Variants of a nanobody designed against nucleoside 2-deoxyribosyltransferase

The target was nucleoside 2-deoxyribosyltransferase from the Terrabacteria group.

Target sequence: MTRVFLSIKYHADERNRARIEAILSALEQNGFTAICIVRDVEQWGRIQFDANELMAHTFAAIDASDLVIVDLTEKGVGVGIEAGYAHAKRIPIVTLAQRGADISTTLQGISRDVIFYNEPGDLALLFAEMKGIKRRESKH

Starting nanobody, numbered sequentially like the target: QLQLVESGGGLVQAGGSLRLSCTASGSASAFGWFRQGPGKEREFVAVINVDTGDTYYVDSVKGRFTISRDNAKNTLYLQMNSLKSEDTAVYYCAATRKGSDGPIYWGKGTRVTVSS

Predicted starting complex, target first:
């Protein structure tokens, strides 16, 4: 079962919680095992970590993943750090964005694929074609 | 352009069965069924990958609904058994033709009403 790390901007007021949950649901509906720090580690703020602990959990979760999905509908420093880490670890990256979002050339340059969506609920169909994405082998 | 035409919707009693069909005008890489209940957002129901035949379902329909294809007729089916009132919705056929780059094609929908 393919393990997927979702990298997405976090808002302490949870204003994008519905988007996060919809993306995770679409992945799980397609048979992926998804992890997202805000949902699974911080439990929507019920568990608080200092910054060093949070990043340690984040990198450990990425290390355990076969694929990193980055949603760039909203850009963020944390998303960039997570994507850079995954790229350095040879973990494949797929970038998502809501159609019309301005996506970074830098992220496009390290992504295996870019998926645009109108509504997050539509991702269940779009993710059906991601079956067969595998962790990239290390270069020497 | 891919065209999708659904049929088979109707009124059915709770506990009953219904079979939806969707005829596609061309090839696709994945097909799915979605539904929109009264006052609700459209939600995923089931998907089939054309190449692998792999199927996935929303939890609320697992064991009751079956998605399938007839390749010769280019037709997608949804067999709905043990229907419940919460299955009442307009059901939409959906497809994508290319990986992540192409648009999603949608049918116009077929209405399913489950009565007590």
């Amino acid at each position: 079962m393919t393990r997927v790390f979702l990298s997405i901007k976090y808002h302490a007021d949870e204003r994008n919680r519905a988007r996060i949950e919809a993306i995770l649901s679409a992945l799980e509906q397609n048979g992926f095992t998804a992890i997202c720090i805000v949902r699974d580690v911080e439990q929507w703020g019920r568990i608080q970590f200092d910054a060093n602990e949070l990043m340690a959990h984040t990198f450990a979760a990425i290390d355990a993943s076969d694929l990193v999905i980055v949603d760039l509908t909203e850009k963020g420093v944390g998303v960039g750090i997570e994507a850079g880490y995954a790229h350095a670890k040879r973990i494949p990256i797929v970038t998502l964005a809501q159609r019309g979002a301005d996506i970074s050339t830098t992220l496009q340059g390290i992504s295996r694929d870019v998926i645009f969506y109108n509504e997050p609920g539509d991702l269940a169909l779009l993710f059906a074609e991601m079956k067969g994405i595998k962790r990239r082998e290390s270069k020497h | 352009q891919l065209q999708l035409v659904e049929s088979g919707g109707g009124l059915v009693q709770a506990g009953g069965s219904l079979r939806l069909s969707c005829t596609a005008s061309g090839s696709a890489s994945a097909f799915g069924w979605f539904r929109q209940g009264p006052g609700k957002e459209r939600e995923f129901v089931a998907v089939i990958n054309v190449d692998t035949g792999d199927t996935y379902y929303v939890d609320s329909v697992k064991g009751r609904f079956t998605i399938s294809r007839d390749n010769a007729k280019n037709t997608l089916y949804l067999q709905m058994n043990s229907l419940k009132s919460e299955d009442t919705a307009v059901y939409y056929c959906a497809a994508t033709r290319k990986g992540s780059d192409g648009p999603i094609y949608w049918g116009k929908g077929t209405r399913v009403t489950v009565s007590s």

Every structure and outcome described here was predicted by computation, and none was measured.

1. The first variant combined the binder mutations S29W and Y56A. S29, in CDR1, hydrogen-bonded to target E129, while Y56, just after CDR2, lay against target Q29, N30, G31 and K131 and hydrogen-bonded to that lysine. The predicted effect was strongly negative, and the starting design was kept. The variant could not be placed reliably on the target. Losing the broad tyrosine contact or crowding E129 with tryptophan could each have been responsible.

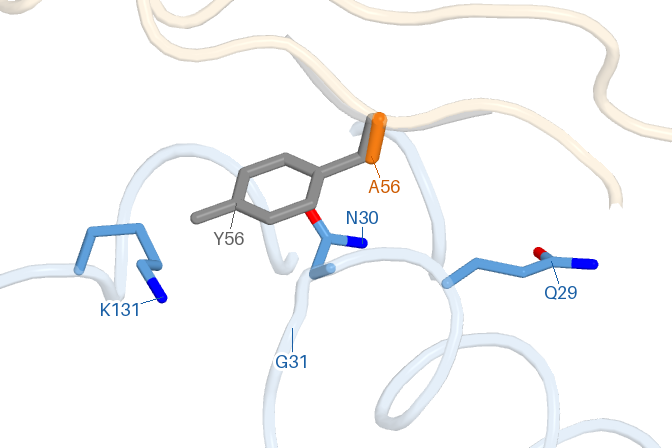
Y56A is overlaid on the earlier pose near target Q29, N30, G31 and K131, with the old side chain gray, the new one orange and target residues blue. These views use one predicted model apiece and draw its polar contacts as dashes; the text follows the consensus of the predictions, so the two can differ.

2. I104F changed a CDR3 isoleucine that rested on D122, L125 and L126 of a target helix. It was predicted to be strongly deleterious and was dropped. No dependable binding mode emerged. Since both side chains are hydrophobic, the likely problem was shape, with the larger, flat ring fitting poorly against the target leucines.

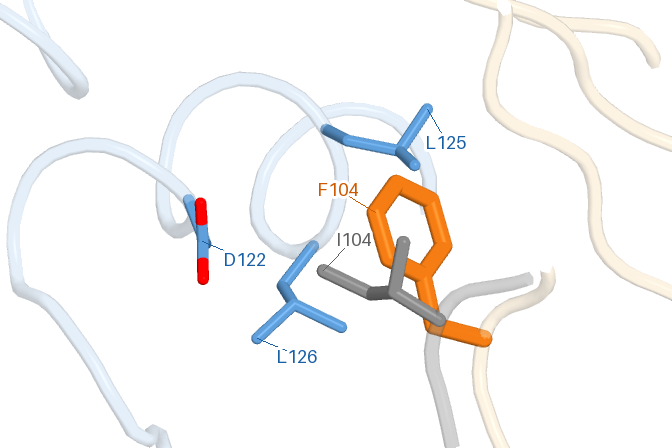
I104F is overlaid on the earlier pose beside target D122, L125 and L126.

3. T96S and G99D were made together in CDR3. T96 contacted target L125 and E129, whereas G99 had no consistent partner. The pair was predicted to be neutral and was not retained. S96 still touched L125 and gained a hydrogen bond to E129, while binder S29 lost its own bond to that glutamate. D99 found no stable contact. One hydrogen bond may simply have replaced another, although opposing effects of the two mutations were also possible.

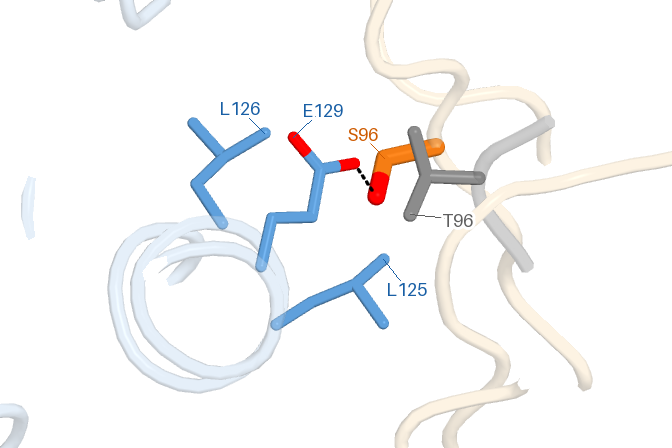
T96S is shown with target L125, L126 and E129.

4. S29A removed the hydroxyl through which the binder's S29 bonded to target E129. The prediction was essentially unchanged, and the starting design remained the best design so far. A29 stayed against E129, and binder A30 gained a contact with target A128. The hydrogen bond therefore appeared dispensable, or the added packing made up for it.

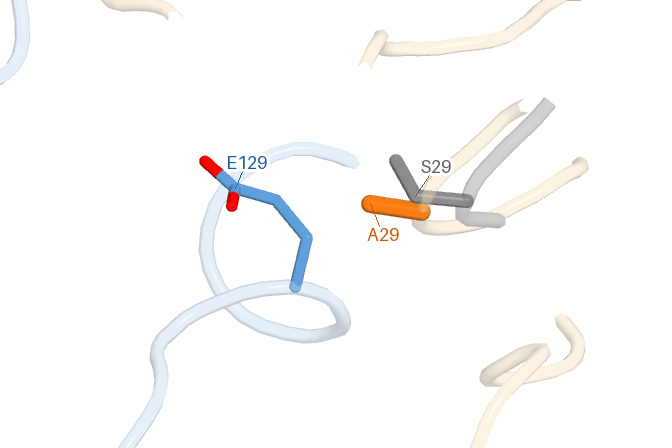
S29A is shown beside target E129.

5. T96A shortened the threonine that lay against target L125 and E129, and G99S altered a glycine with no persistent contact. This variant was predicted to be neutral, and neither mutation was kept. A96 touched only L125, and S99 did not engage the target consistently. In this background, a small side chain reaching the leucine seemed sufficient at position 96.

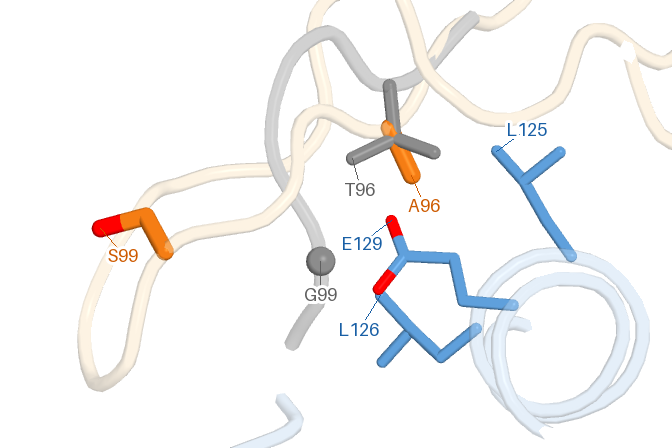
T96A and G99S are shown with target L125, L126 and E129.

6. G99D and S100A changed adjacent CDR3 residues, neither of which held a regular contact with the target. Their predicted effect was negative, and both were discarded. The binder's placement became uncertain, so contacts could not explain the result. Altered loop conformation was one possibility. G99D had also appeared in the neutral variant 3, but with a different partner, so neither mutation could be singled out.

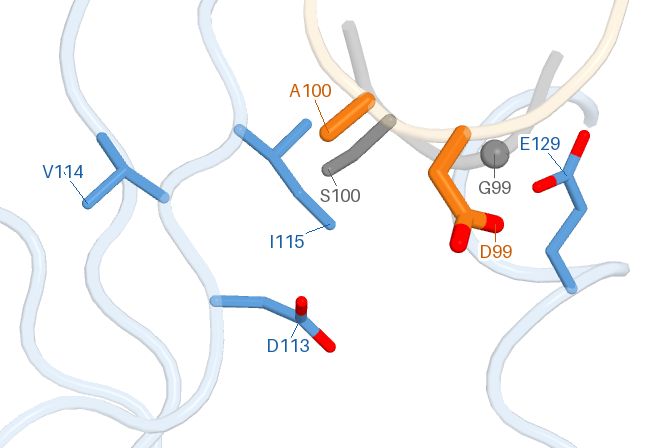
S100A and G99D are shown with target D113, V114, I115 and E129.

7. D101G removed a CDR3 aspartate that only grazed target V114. The mutation was predicted to be beneficial, and this variant became the best design so far. G101 formed a main-chain hydrogen bond with the backbone of F116, in a target strand, and binder W106 gained a contact with target D122. Glycine can adopt backbone angles that other residues disfavor, which probably let the loop approach the strand. Removing a negative charge near target D113 may also have helped.

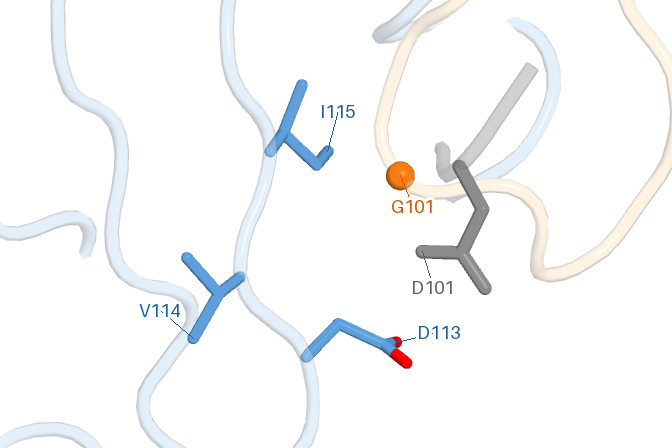
D101G is shown with target D113, V114 and I115.

8. T96S was made alone on the D101G background, where the threonine contacted target L125 and L126. The predicted effect was positive, and the mutation was carried forward with D101G. As in variant 3, S96 lay against L125 and hydrogen-bonded to target E129, while binder S29 gave up its bond. Without threonine's methyl group, the hydroxyl may have turned more easily toward the carboxylate. The different outcome from variant 3 could have reflected either the presence of G101 or the absence of G99D.

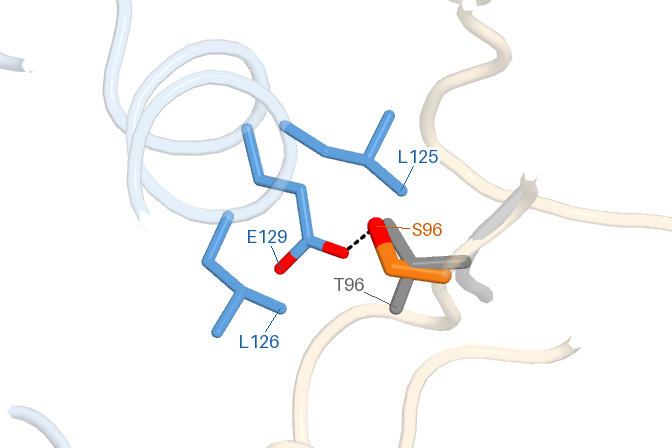
T96S is shown near target L125, L126 and E129.

9. F31L was paired with S96L. Binder F31 made only marginal contact with target L125, while S96 touched that leucine and bonded to target E129. A strongly negative effect was predicted, leaving the best design so far unchanged. L31 remained peripheral, and L96 contacted target L125, L126 and E129 but had no hydroxyl to offer. Binder S29 regained its bond to E129, but the backbone bond from G101 to target F116 disappeared. Extra bulk at 96 may have displaced CDR3 from the strand, although loss of the ring at 31 could also have contributed.

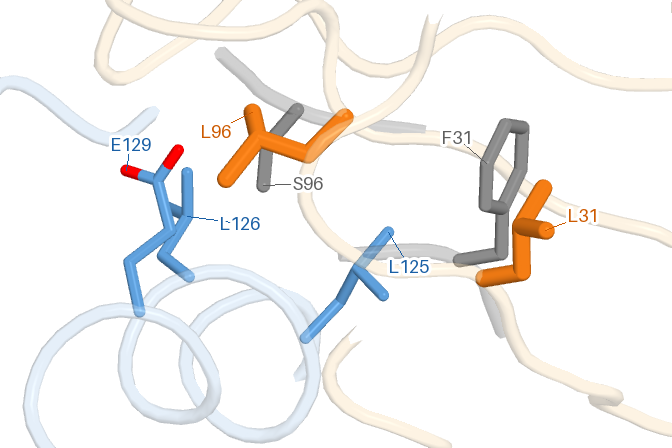
S96L and F31L are shown with target L125, L126 and E129.

10. S96A and R97K altered the serine that contacted target L125 and E129 and a neighboring arginine that only brushed E129. The combination was predicted to be deleterious and was set aside. A96 kept the leucine contact but lost the hydrogen bond, and K97 stayed as peripheral as the arginine. Because R97K preserved the charge, the missing hydroxyl was the simpler explanation, though it was not tested separately.

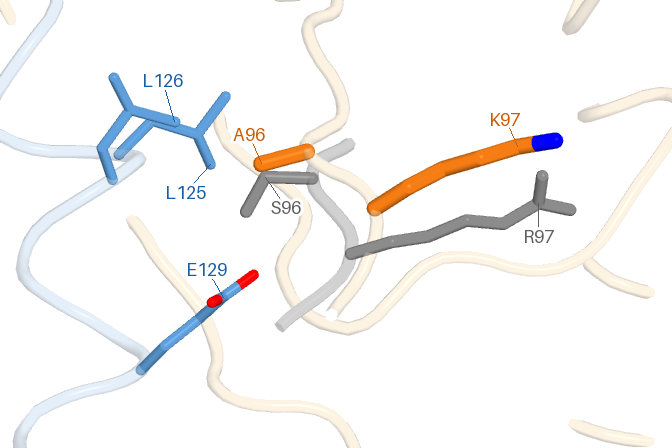
S96A and R97K are shown with target L125, L126 and E129.

11. F31S put a small polar residue in place of the CDR1 phenylalanine, which scarcely reached target L125. It was predicted to be strongly deleterious, so F31 was retained. The complex had no well-defined arrangement. So slight a contact could hardly explain the loss, which suggested that the ring supported the binding loops from within the nanobody.

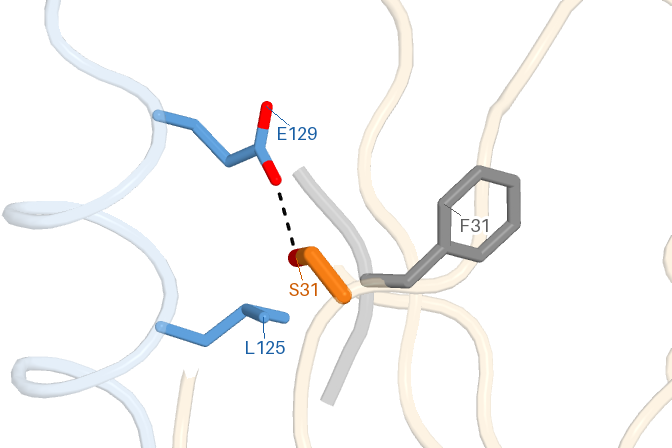
F31S is shown with target L125 and E129.

12. S29I and G32K enlarged two small binder residues. S29 rested against target E129, and G32 lay just within reach of target L125. The predicted effect was strongly negative, and neither mutation was adopted. No reliable pose was obtained. A long, charged lysine may have had no room beside the hydrophobic part of the target helix, and isoleucine may have crowded E129.

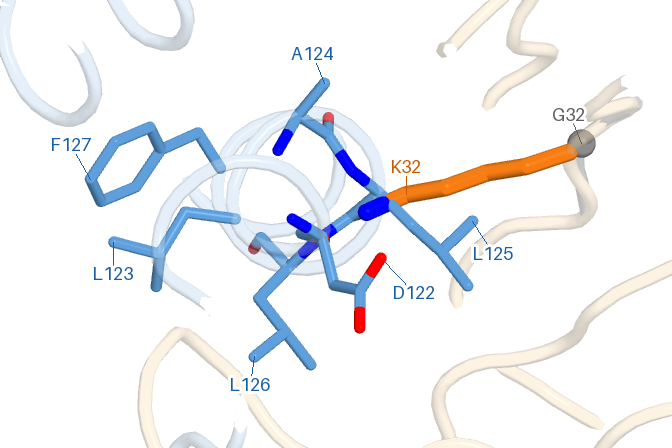
G32K is overlaid on the earlier pose beside target residues D122 through F127.

13. G102D added an acidic side chain to a CDR3 glycine that lightly touched target R99, I115, F116 and L126. This mutation was predicted to be deleterious and was not kept. D102 retained only a glancing contact with R99, with no salt bridge despite their opposite charges. Binder G101 lost its bond to F116, and binder W106 lost contact with target D122. The side chain probably kept the loop from lying close to the strand.

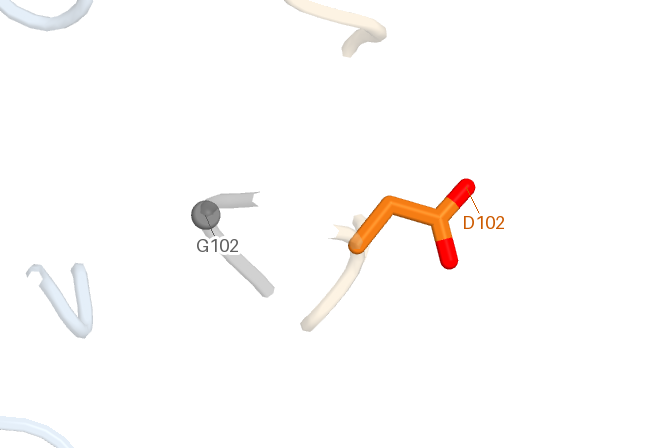
G102D is shown with the old binder overlaid on the new pose and no target residue near enough to be drawn.

14. A95L enlarged an alanine at the base of CDR3 that made minimal contact with target L125. Its predicted effect was negative, and the alanine stayed. L95 engaged L125 no more closely, so the contacts did not account for the result. The larger side chain may have disturbed the binder's own packing.

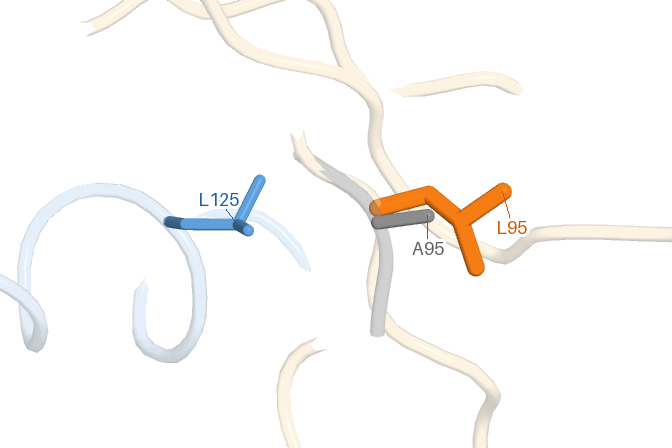
A95L is shown beside target L125.

15. R97I and P103I changed two CDR3 residues at the fringe of the interface, where R97 brushed target E129 and P103 brushed target R99. Together they were predicted to be beneficial, and both entered the best design so far. The isoleucines remained peripheral, I97 near E129 and I103 near target R99 and L126, but the backbone of binder G102 gained a hydrogen bond to R99. Replacing proline or adding β-branched residues may have adjusted the loop's backbone. Neither mutation could be credited alone.

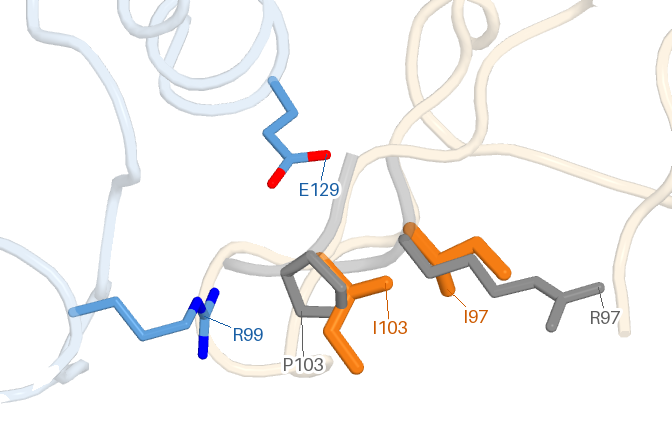
P103I and R97I are shown with target R99 and E129.

16. G102H replaced the glycine whose backbone now bonded to target R99. The predicted effect was negative, and the mutation was rejected. H102 hydrogen-bonded to target D113 and E129 and lay against target D113 and I115. However, the bond to R99 was lost, as were the backbone bonds from binder K98 to target E129 and from binder G101 to target F116. As with G102D, a side chain here appeared to shift the loop, and its new contacts did not compensate.

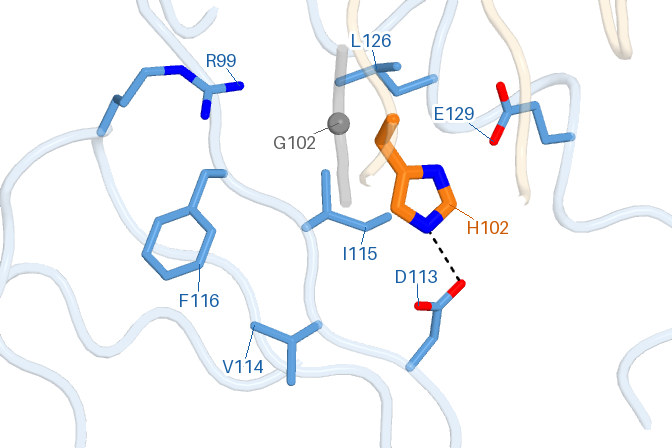
G102H is shown with target R99, D113 through F116, L126 and E129.

The best design overall was variant 15, which carried T96S, R97I, D101G and P103I. Their combined predicted effect relative to the start was strongly positive, and the interface was modelled with confidence.

Final sequence: QLQLVESGGGLVQAGGSLRLSCTASGSASAFGWFRQGPGKEREFVAVINVDTGDTYYVDSVKGRFTISRDNAKNTLYLQMNSLKSEDTAVYYCAASIKGSGGIIYWGKGTRVTVSS

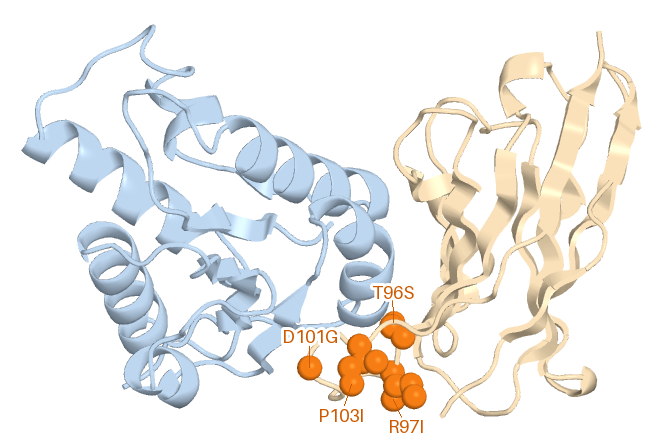
The whole final complex is shown with the target pale blue, the binder pale orange and the side chains that differ from the start as orange spheres.

The predictions favored a binder that covered the target helix around L125 with closely fitting hydrophobic side chains. Binder F34, V47 and I104 surrounded that leucine, with isoleucine strongly preferred to phenylalanine at 104. Alongside, the aromatic F44 and Y56 covered the region around target Q29, Y56 bonded to target K131 and the backbone of target N30, and binder N49 bonded to the backbone of target A128. Of these positions, only 104 was varied alone.

In CDR3, the predictions favored a small hydroxyl side chain at 96 to reach target E129, and glycines at 101 and 102 so that the backbone could bond to target F116 and R99. Isoleucines at 97 and 103 were favored as a pair, and either serine or alanine suited position 29. The changes to avoid were side chains at 102, added bulk at 95 or 104, and loss of the F31 ring. Large residues at 29, 32 or 96, removal of the Y56 ring, and G99D with S100A were also disfavored, although only within double mutants. Overall, keeping the CDR3 backbone against the target strand appeared to matter more for predicted binding than adding side-chain contacts.